# Designing a minibinder against ribosomal protein L7ae

A leucine on a helix of the target, the 50S ribosomal protein L7ae from Bacillota, sat at the center of this site, ringed by the aromatic side chains of a 66-residue, three-helix minibinder. All structures and binding outcomes described here were predicted by computation, and none came from an assay.

Target sequence: MVNKILSLLGLARRAGKTVLGFDSTCAAMEKGRIRLVIMAGDTAVNTRKKMEKNCRRHNVPFYYLANREELGRAIGKKAQVVLGLPTHGLTGLIMKELTAYARAGGVAQRVPCEDDKK

Starting binder: PFENLSEEERDRVFDAFARLLAQGDPEAEEAYREYNENGGAESPQAAAAIHADFLRRYRRRRGEDQ

This is the structural model for those sequences.
């Protein structure tokens, strides 16, 4: 299950459809260019809180997946903590697989939007 | 690497290949793994050409491009 998601992320990287890293993802999100955020499950707490706040502000769902080494390997790097994905057919497929992974007992979370915060 | 595919053509190639990966197609999974382990393509244009070649051969083996 997780290997399929990692493969789709690597394909998104090959397609030029990924934004890498916290600062770049936040900048793109401010411009409305991010539809999904993926974070490594071993992301530091302060980084997680900052990204979650930003995602809630912009109504962008996010999920935790794998660890930084596994995410990095999927996209051809040694490690990666944060990935941003734009509107694209691949993003839709990735979201579908993340939902299935979470239902199968995987560690993934959707960030509530502001309307769901309560 | 073929560099003259339009953005729309590249998107269609990536979408078609991604659907095979999402279905768990073992040939697509193996092809993707091999490309990734061998360094892969350096550009979206080169990657699109590689995956387009895979799709053409995949469809031929299955008789879908008769």
């Amino acid at each position: 299950m997780v290997n399929k998601i990692l493969s789709l992320l690597g394909l998104a990287r090959r397609a030029g459809k990924t934004v890498l890293g916290f600062d770049s993802t936040c900048a793109a999100m401010e411009k409305g260019r991010i539809r999904l955020v993926i974070m490594a499950g071993d992301t530091a707490v302060n980084t997680r809180k900052k990204m979650e706040k930003n995602c809630r502000r912009h109504n962008v769902p996010f999920y935790y997946l794998a660890n930084r080494e596994e995410l990095g390997r999927a996209i051809g790097k040694k490690a990666q903590v944060v990935l941003g994905l734009p509107t694209h057919g691949l993003t839709g497929l990735i979201m579908k697989e993340l939902t299935a992974y979470a239902r199968a007992g995987g560690v993934a979370q959707r960030v509530p939007c502001e309307d769901d915060k309560k | 690497p073929f560099e003259n595919l339009s953005e729309e053509e590249r998107d269609r190639v990536f979408d078609a290949f991604a659907r095979l990966l999402a279905q768990g197609d073992p040939e697509a999974e193996e092809a993707y793994r091999e490309y990734n382990e061998n360094g892969g393509a350096e550009s979206p244009q080169a990657a699109a050409a590689i995956h387009a070649d895979f799709l053409r051969r995949y469809r031929r083996r299955r008789g879908e491009d008769q």

That leucine was target Leu11, and the binder met it with Phe14 and Phe17 from helix 1, Tyr32 from helix 2 and His51 from helix 3. Ser7, Gly10, Arg14 and Ala15 lay along the same target helix, while another supplied Gly89, Leu90 and Leu93. In the target's loops, Lys17 formed salt bridges with binder Glu7 and Asp11, and His88 hydrogen-bonded to Asp11. Each trial was made from, and compared with, the best design so far, called the parent.

## Around target Arg14, Leu90 and Leu11

Trial 1 put threonine in place of Ser43, in the binder loop before helix 3, and predicted affinity was essentially unchanged. Either side chain only grazed target Arg14, so the added methyl group probably had little to rest on. Binder His51 lost its hydrogen bond to Arg14 at no evident cost. The starting design remained the parent.

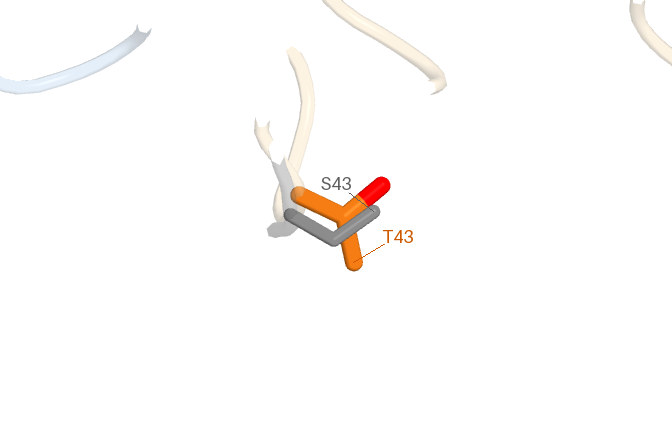
Threonine in place of binder Ser43, with the old side chain gray and the new one orange; target residues, blue in the close-ups, are too distant to appear here. Only one of the repeated predictions is pictured each time, with dashes for its possible hydrogen bonds; the text goes by what most predictions agree on, which may be fewer bonds.

Trial 2, with methionine in place of Asp15 on helix 1, was predicted to bind better. The aspartate had hardly reached target Gly89, whereas methionine lay against both Gly89 and Leu90. A glycine leaves room on a helix surface, and a flexible nonpolar chain plausibly suited that space and the adjoining leucine better than a short carboxylate. The gain came even though target Arg14 lost its packing with binder Tyr32 and its hydrogen bond with His51. Met15 was carried forward.

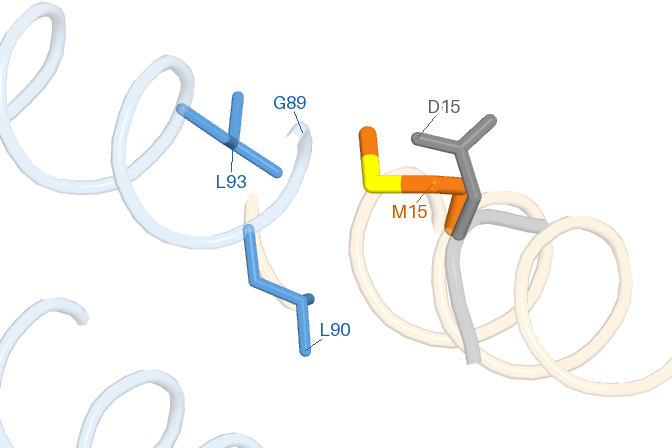
Methionine in place of binder Asp15, with target Gly89, Leu90 and Leu93.

Trial 3 introduced phenylalanine in place of each of Tyr32, Tyr35 and His51, and predicted affinity rose. On helix 2, Phe32 gave up the tyrosine's hydrogen bonds to the backbone of target Ser7 and Leu11, but stayed against Ser7 and Gly10 and now also packed against Leu11. Phe35 rested on target Arg14, where the parent's tyrosine had made no lasting contact. On helix 3, Phe51 covered Leu11 as the histidine had. A less polar enclosure for the leucine may have helped, since polar groups are costly to remove from water, but no single substitution could be credited. All three entered the parent.

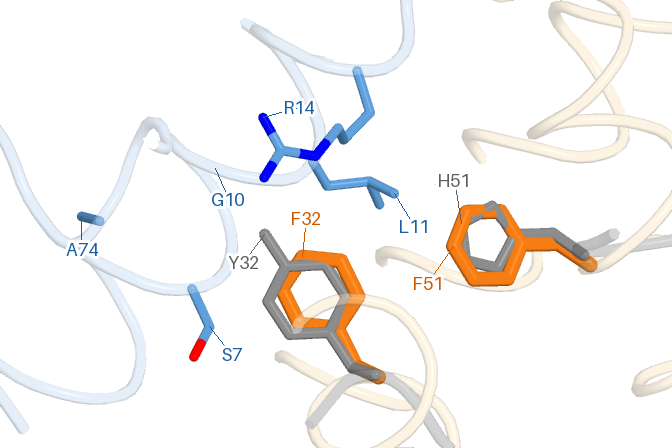
Phenylalanine in place of binder Tyr32 and His51, with target Ser7, Gly10, Leu11, Arg14 and Ala74.

## Helix 3 and the edge at target Ala15

In trial 4, tyrosine in place of Pro44 was predicted to destabilize the complex. Both residues sat against target Ala15 from the start of binder helix 3, so the larger ring found no new partner. The contacts did not explain the loss, although proline often suits the first turn of a helix and may have helped set its shape. Pro44 stayed.

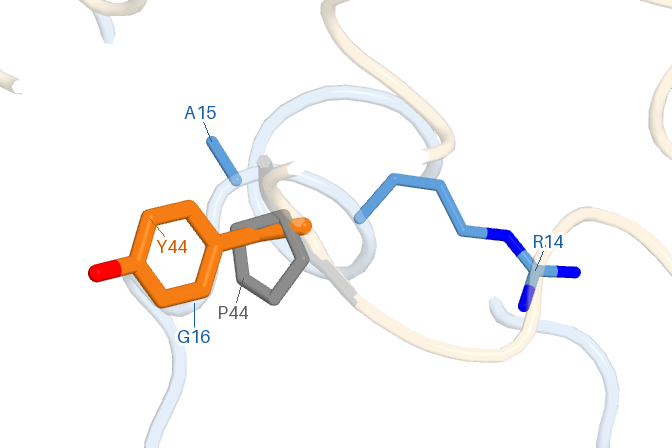
Tyrosine in place of binder Pro44, with target Arg14, Ala15 and Gly16.

Trial 5 placed glutamate in place of Arg56, farther along helix 3, and performed about as well as the parent in silico. Neither residue held a contact with the target, which probably explains why even a charge reversal mattered so little. It was not kept.

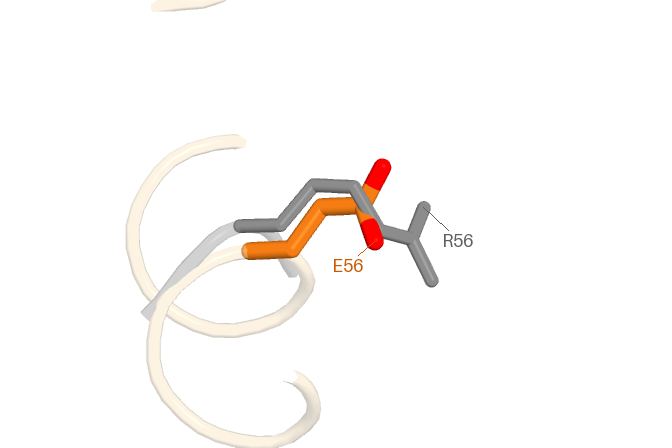
Glutamate in place of binder Arg56, with no target residue near enough to draw.

## Helices 1 and 2, at and away from the target

With tryptophan in place of Phe17 on helix 1, trial 6 was predicted to bind far worse. Tryptophan still met target Leu11, as phenylalanine had, so no missing contact accounted for the drop. One reasonable inference is that the double ring was too bulky for a space shared with the binder's other aromatic residues. The parent retained Phe17.

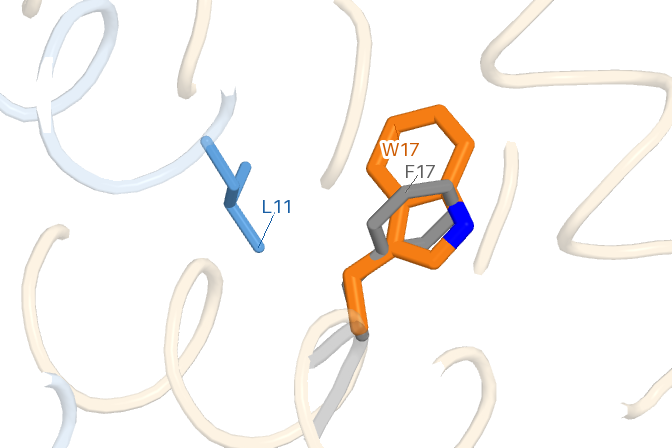
Tryptophan in place of binder Phe17, with target Leu11.

Trial 7 combined tyrosine in place of Phe2, alanine in place of Gln23 and tyrosine in place of Phe32, and predicted affinity held about level. Positions 2, in the opening loop, and 23, on helix 1, stayed clear of the target. Tyr32 regained its hydrogen bonds to the backbone of target Ser7 and Leu11 while losing the packing against Gly10 and Leu11. This may have been a roughly even exchange, and the parent was unchanged.

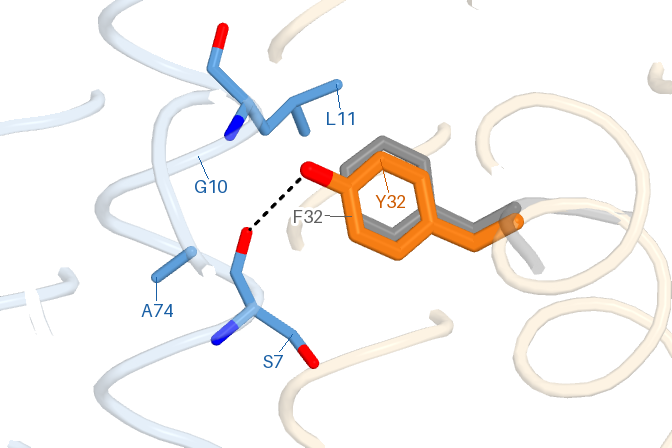
Tyrosine in place of binder Phe32, with target Ser7, Gly10, Leu11 and Ala74.

Isoleucine in place of Glu34, in trial 8, made no appreciable difference to predicted binding. Although it lay on helix 2 between binder Phe32 and Phe35, position 34 engaged the target with neither side chain. Successive residues of a helix point in different directions, so a neighbor in sequence need not share the interface. Glu34 remained.

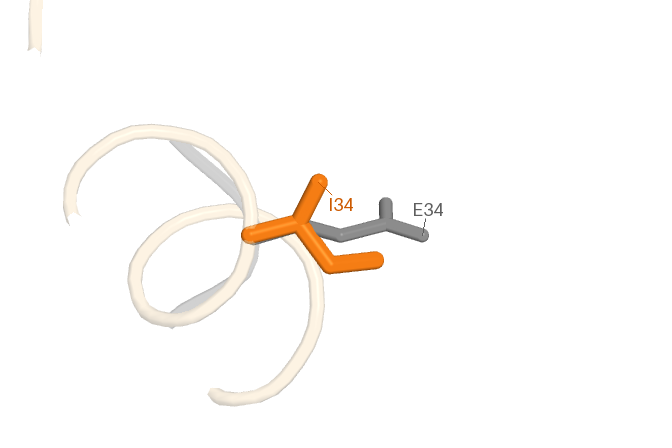
Isoleucine in place of binder Glu34, with no target residue within drawing range.

Trial 9 used tyrosine in place of Phe32, glutamate in place of Asp53 and isoleucine in place of Glu64, and it roughly matched the parent in silico. Tyr32 again traded packing against target Gly10 and Leu11 for backbone hydrogen bonds. Position 53 on helix 3 and position 64 in the tail had no persistent target partners. Together with trial 7, this suggested that either ring could serve at position 32. Nothing was carried forward.

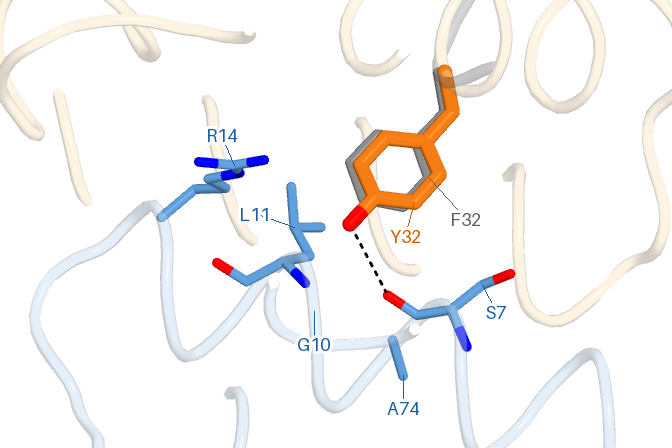
Tyrosine in place of binder Phe32, with target Ser7, Gly10, Leu11, Arg14 and Ala74.

Trial 10 put glutamate in place of Arg19 on helix 1, and predicted affinity fell. Both residues only brushed target Leu93, and binder Met15 even gained packing against that leucine, so the contacts left the result unexplained. Another negative charge on a helix already rich in acidic residues may have been unfavorable. Arg19 was retained.

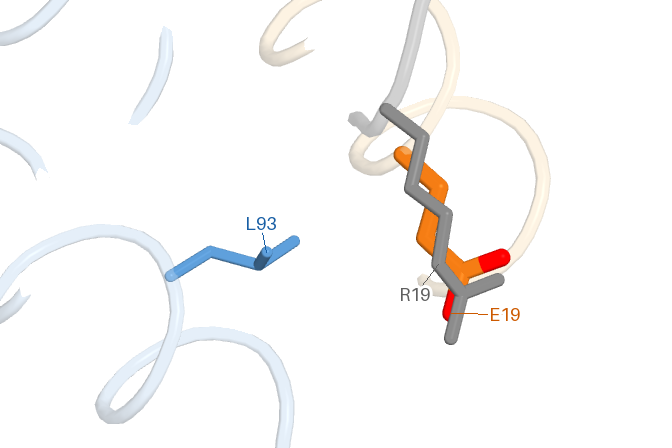
Glutamate in place of binder Arg19, with target Leu93.

## The surface at target Ser7, Gly10 and Leu11

In trial 11, leucine in place of Phe32 underperformed the parent in silico. The phenyl ring had spanned target Ser7, Gly10 and Leu11, but leucine reached only Ser7. Being hydrophobic was apparently not enough here: a broad, flat ring seemed better able to cover the shallow surface beside a glycine. Phe32 stayed.

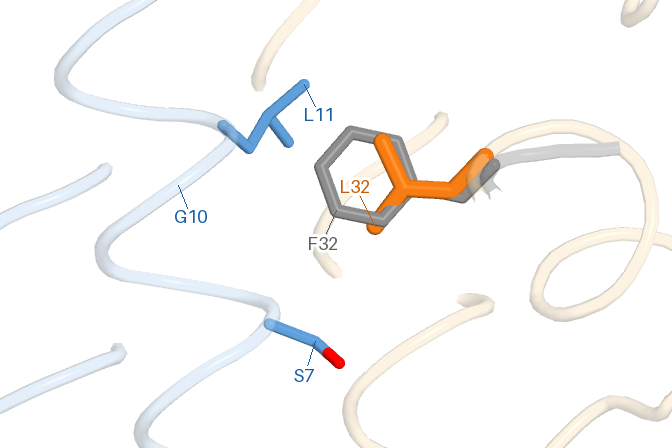
Leucine in place of binder Phe32, with target Ser7, Gly10 and Leu11.

Trial 12 brought together aspartate in place of Glu7, arginine in place of Phe17 and leucine in place of Phe35, and predicted affinity fell steeply. The shorter Asp7 lost a marginal contact with target Lys17, and Leu35 only skimmed target Arg14. Arg17 still lay against target Leu11, but brought a charge into nonpolar surroundings.

Elsewhere, binder Phe14 came off Leu11 and Asp11 stopped packing against target His88. Binder Leu21 gained contact with target Ser7, and binder Asn36 formed backbone-mediated hydrogen bonds with target Arg14 and Arg73, evidently without making up the difference. The loss could not be assigned to one substitution, and the set was dropped.

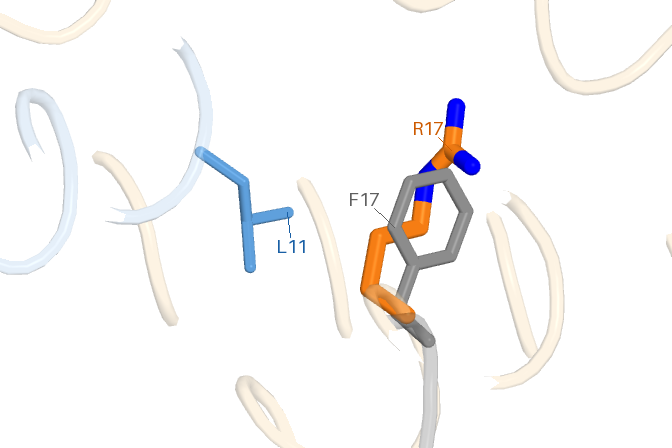
Arginine in place of binder Phe17, with target Leu11.

Trial 13, with tyrosine in place of Phe17, threonine in place of Ala22 and asparagine in place of Phe32, was predicted to destabilize the complex severely. Tyr17 stayed on target Leu11. Thr22 kept the backbone hydrogen bond to target Lys4 and shifted its packing from Leu93 to Leu8 and Glu97, while binder Met15 picked up Leu93. Asn32 hydrogen-bonded to target Arg14 but no longer covered Ser7, Gly10 or Leu11. Losing that ring probably contributed, given trial 11, though the other substitutions may also have cost something. None was kept.

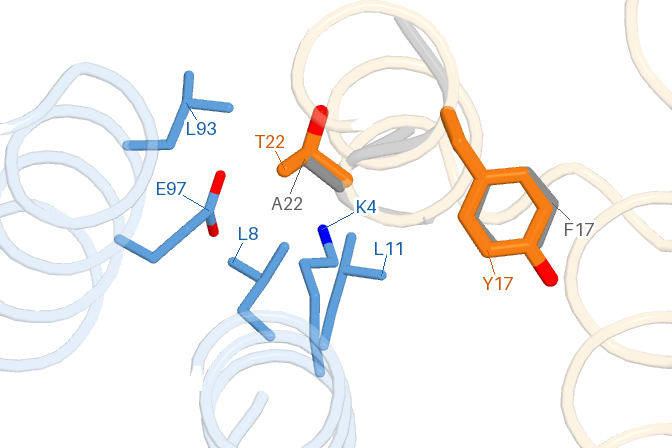
Threonine in place of binder Ala22 and tyrosine in place of Phe17, with target Lys4, Leu8, Leu11, Leu93 and Glu97.

## The rim at target His88 and the center of the site

Trial 14 had glutamate in place of Asp11, isoleucine in place of Phe17 and leucine in place of Phe35, and was predicted to bind worse. The longer Glu11 preserved the contacts with target His88 and added a salt bridge to Lys17, while binder Leu21 gained packing against target Ser7. Ile17 still touched target Leu11, but Leu35 scarcely reached Arg14. An exposed salt bridge competes with water and may have been too small a return for removing two aromatic rings. The parent stood.

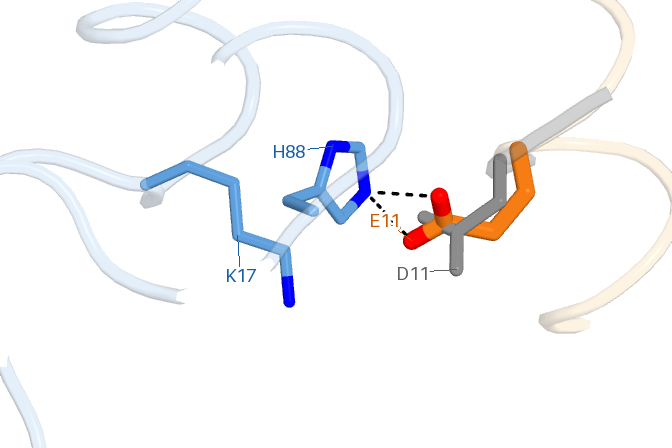
Glutamate in place of binder Asp11, with target Lys17 and His88.

Lysine in place of Phe32, in trial 15, sharply lowered predicted affinity. Like leucine, it kept target Ser7 and lost Gly10 and Leu11. The larger penalty may have reflected a positive charge placed beside a nonpolar patch and near target Arg14. The substitution was discarded.

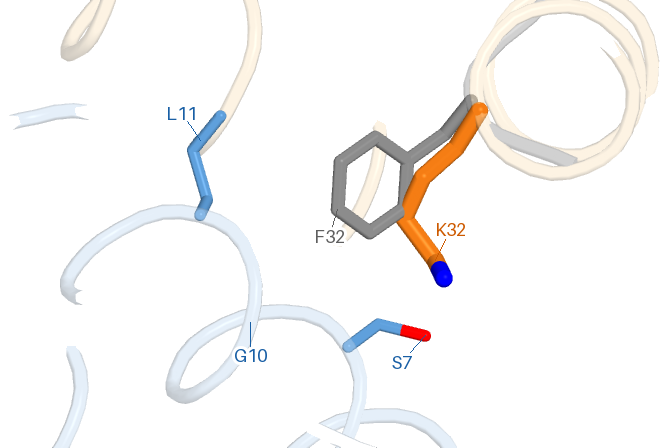
Lysine in place of binder Phe32, with target Ser7, Gly10 and Leu11.

Trial 16 tested leucine in place of Asp11, arginine in place of Leu21 and glutamine in place of Asn36, and underperformed by a wide margin in silico. The variant could not be placed reliably on the target, so only the old contacts offered clues. In the parent, Asp11 hydrogen-bonded to target His88, Asn36 on helix 2 did so to target Arg14, and Leu21 lightly touched target Lys4, Ser7, Leu8 and Leu11. A leucine side chain cannot replace the aspartate's hydrogen bond, and arginine near Lys4 might have been repelled, but neither effect was isolated. The parent was retained.

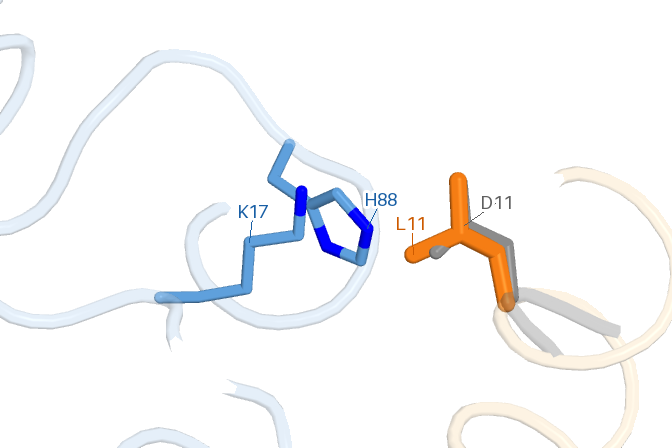
Leucine in place of binder Asp11, with the variant laid onto the parent's pose beside target Lys17 and His88.

Trial 17 altered helix 1 with leucine in place of Met15, tyrosine in place of Phe17 and glutamine in place of Ala18, and was predicted to bind much worse. Again, no trustworthy bound arrangement emerged. In the parent, Met15 had covered target Gly89 and Leu90, Phe17 had met Leu11, and Ala18 had sat just within reach of Leu8, Leu11, Leu90 and Leu93. A larger, polar glutamine may have fitted poorly among those leucines, although Tyr17 had also been part of the large loss in trial 13. These substitutions were set aside.

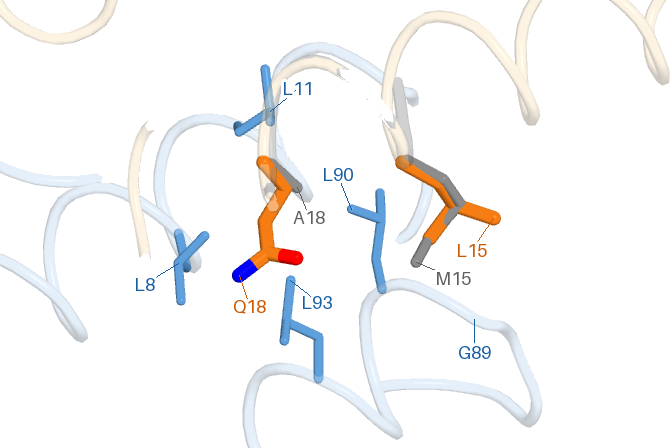
Glutamine in place of binder Ala18 and leucine in place of Met15, laid onto the parent's pose with target Leu8, Leu11, Gly89, Leu90 and Leu93.

## The binder's periphery

Trial 18 put serine in place of Pro1, histidine in place of Arg62 and isoleucine in place of Glu64, and outperformed the parent in silico. These positions, at the N terminus, late in helix 3 and in the tail, made no sustained target contact before or after, so the contacts gave no explanation. Ile64 had also appeared in the neutral trial 9, but was never tested alone. All three substitutions were carried forward.

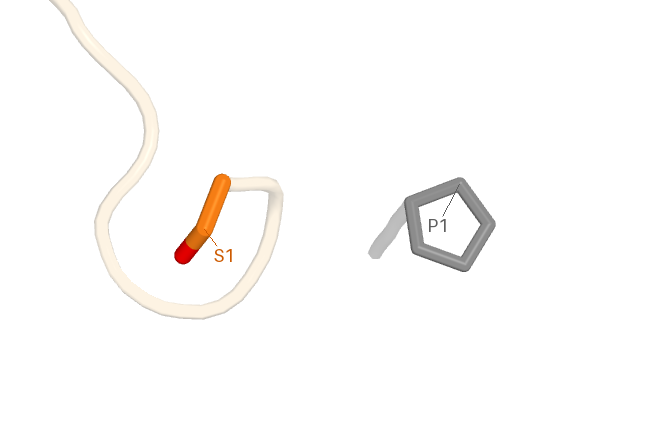
Serine in place of binder Pro1, with the old binder laid onto the new pose and no target residue close enough to show.

## The interface as a whole

The design from trial 18 was the best overall and was predicted to bind far better than the start, with a confidently modelled interface. It carried Met15 from trial 2, Phe32, Phe35 and Phe51 from trial 3, and Ser1, His62 and Ile64 from trial 18.

Final binder: SFENLSEEERDRVFMAFARLLAQGDPEAEEAFREFNENGGAESPQAAAAIFADFLRRYRRRHGIDQ

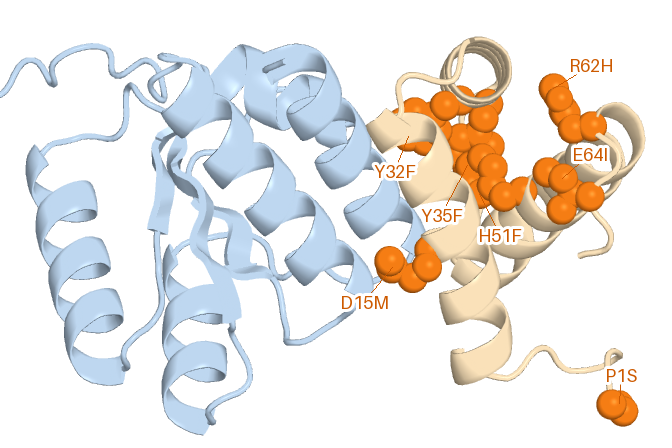
The whole final complex, with the target pale blue, the binder pale orange and the side chains that differ from the start as orange spheres.

The predictions favored a binder that surrounded target Leu11 with phenylalanines at positions 14, 17, 32 and 51, and laid another at 35 against target Arg14. Position 32 did best with a flat aromatic ring, either phenylalanine or tyrosine. Every variant that replaced Phe17 fared worse, although only tryptophan was tested alone. Beside this core, methionine was preferred to aspartate at 15, over target Gly89 and Leu90, and proline to tyrosine at 44, against target Ala15. At the rim, the best design kept acidic Glu7 and Asp11 facing target Lys17 and His88, and a small Ala22 by target Lys4 and Leu93.

The same predictions argued against leucine or lysine at binder position 32, tryptophan at 17 and glutamate at 19. Less directly, they cautioned against large polar residues at 18 and 21, or leucine at 11 and 35. Above all, they favored keeping a close-fitting aromatic cover over target Leu11 and its neighbors, since the variants that swapped those rings for nonaromatic side chains lost ground even when they gained hydrogen bonds or a salt bridge.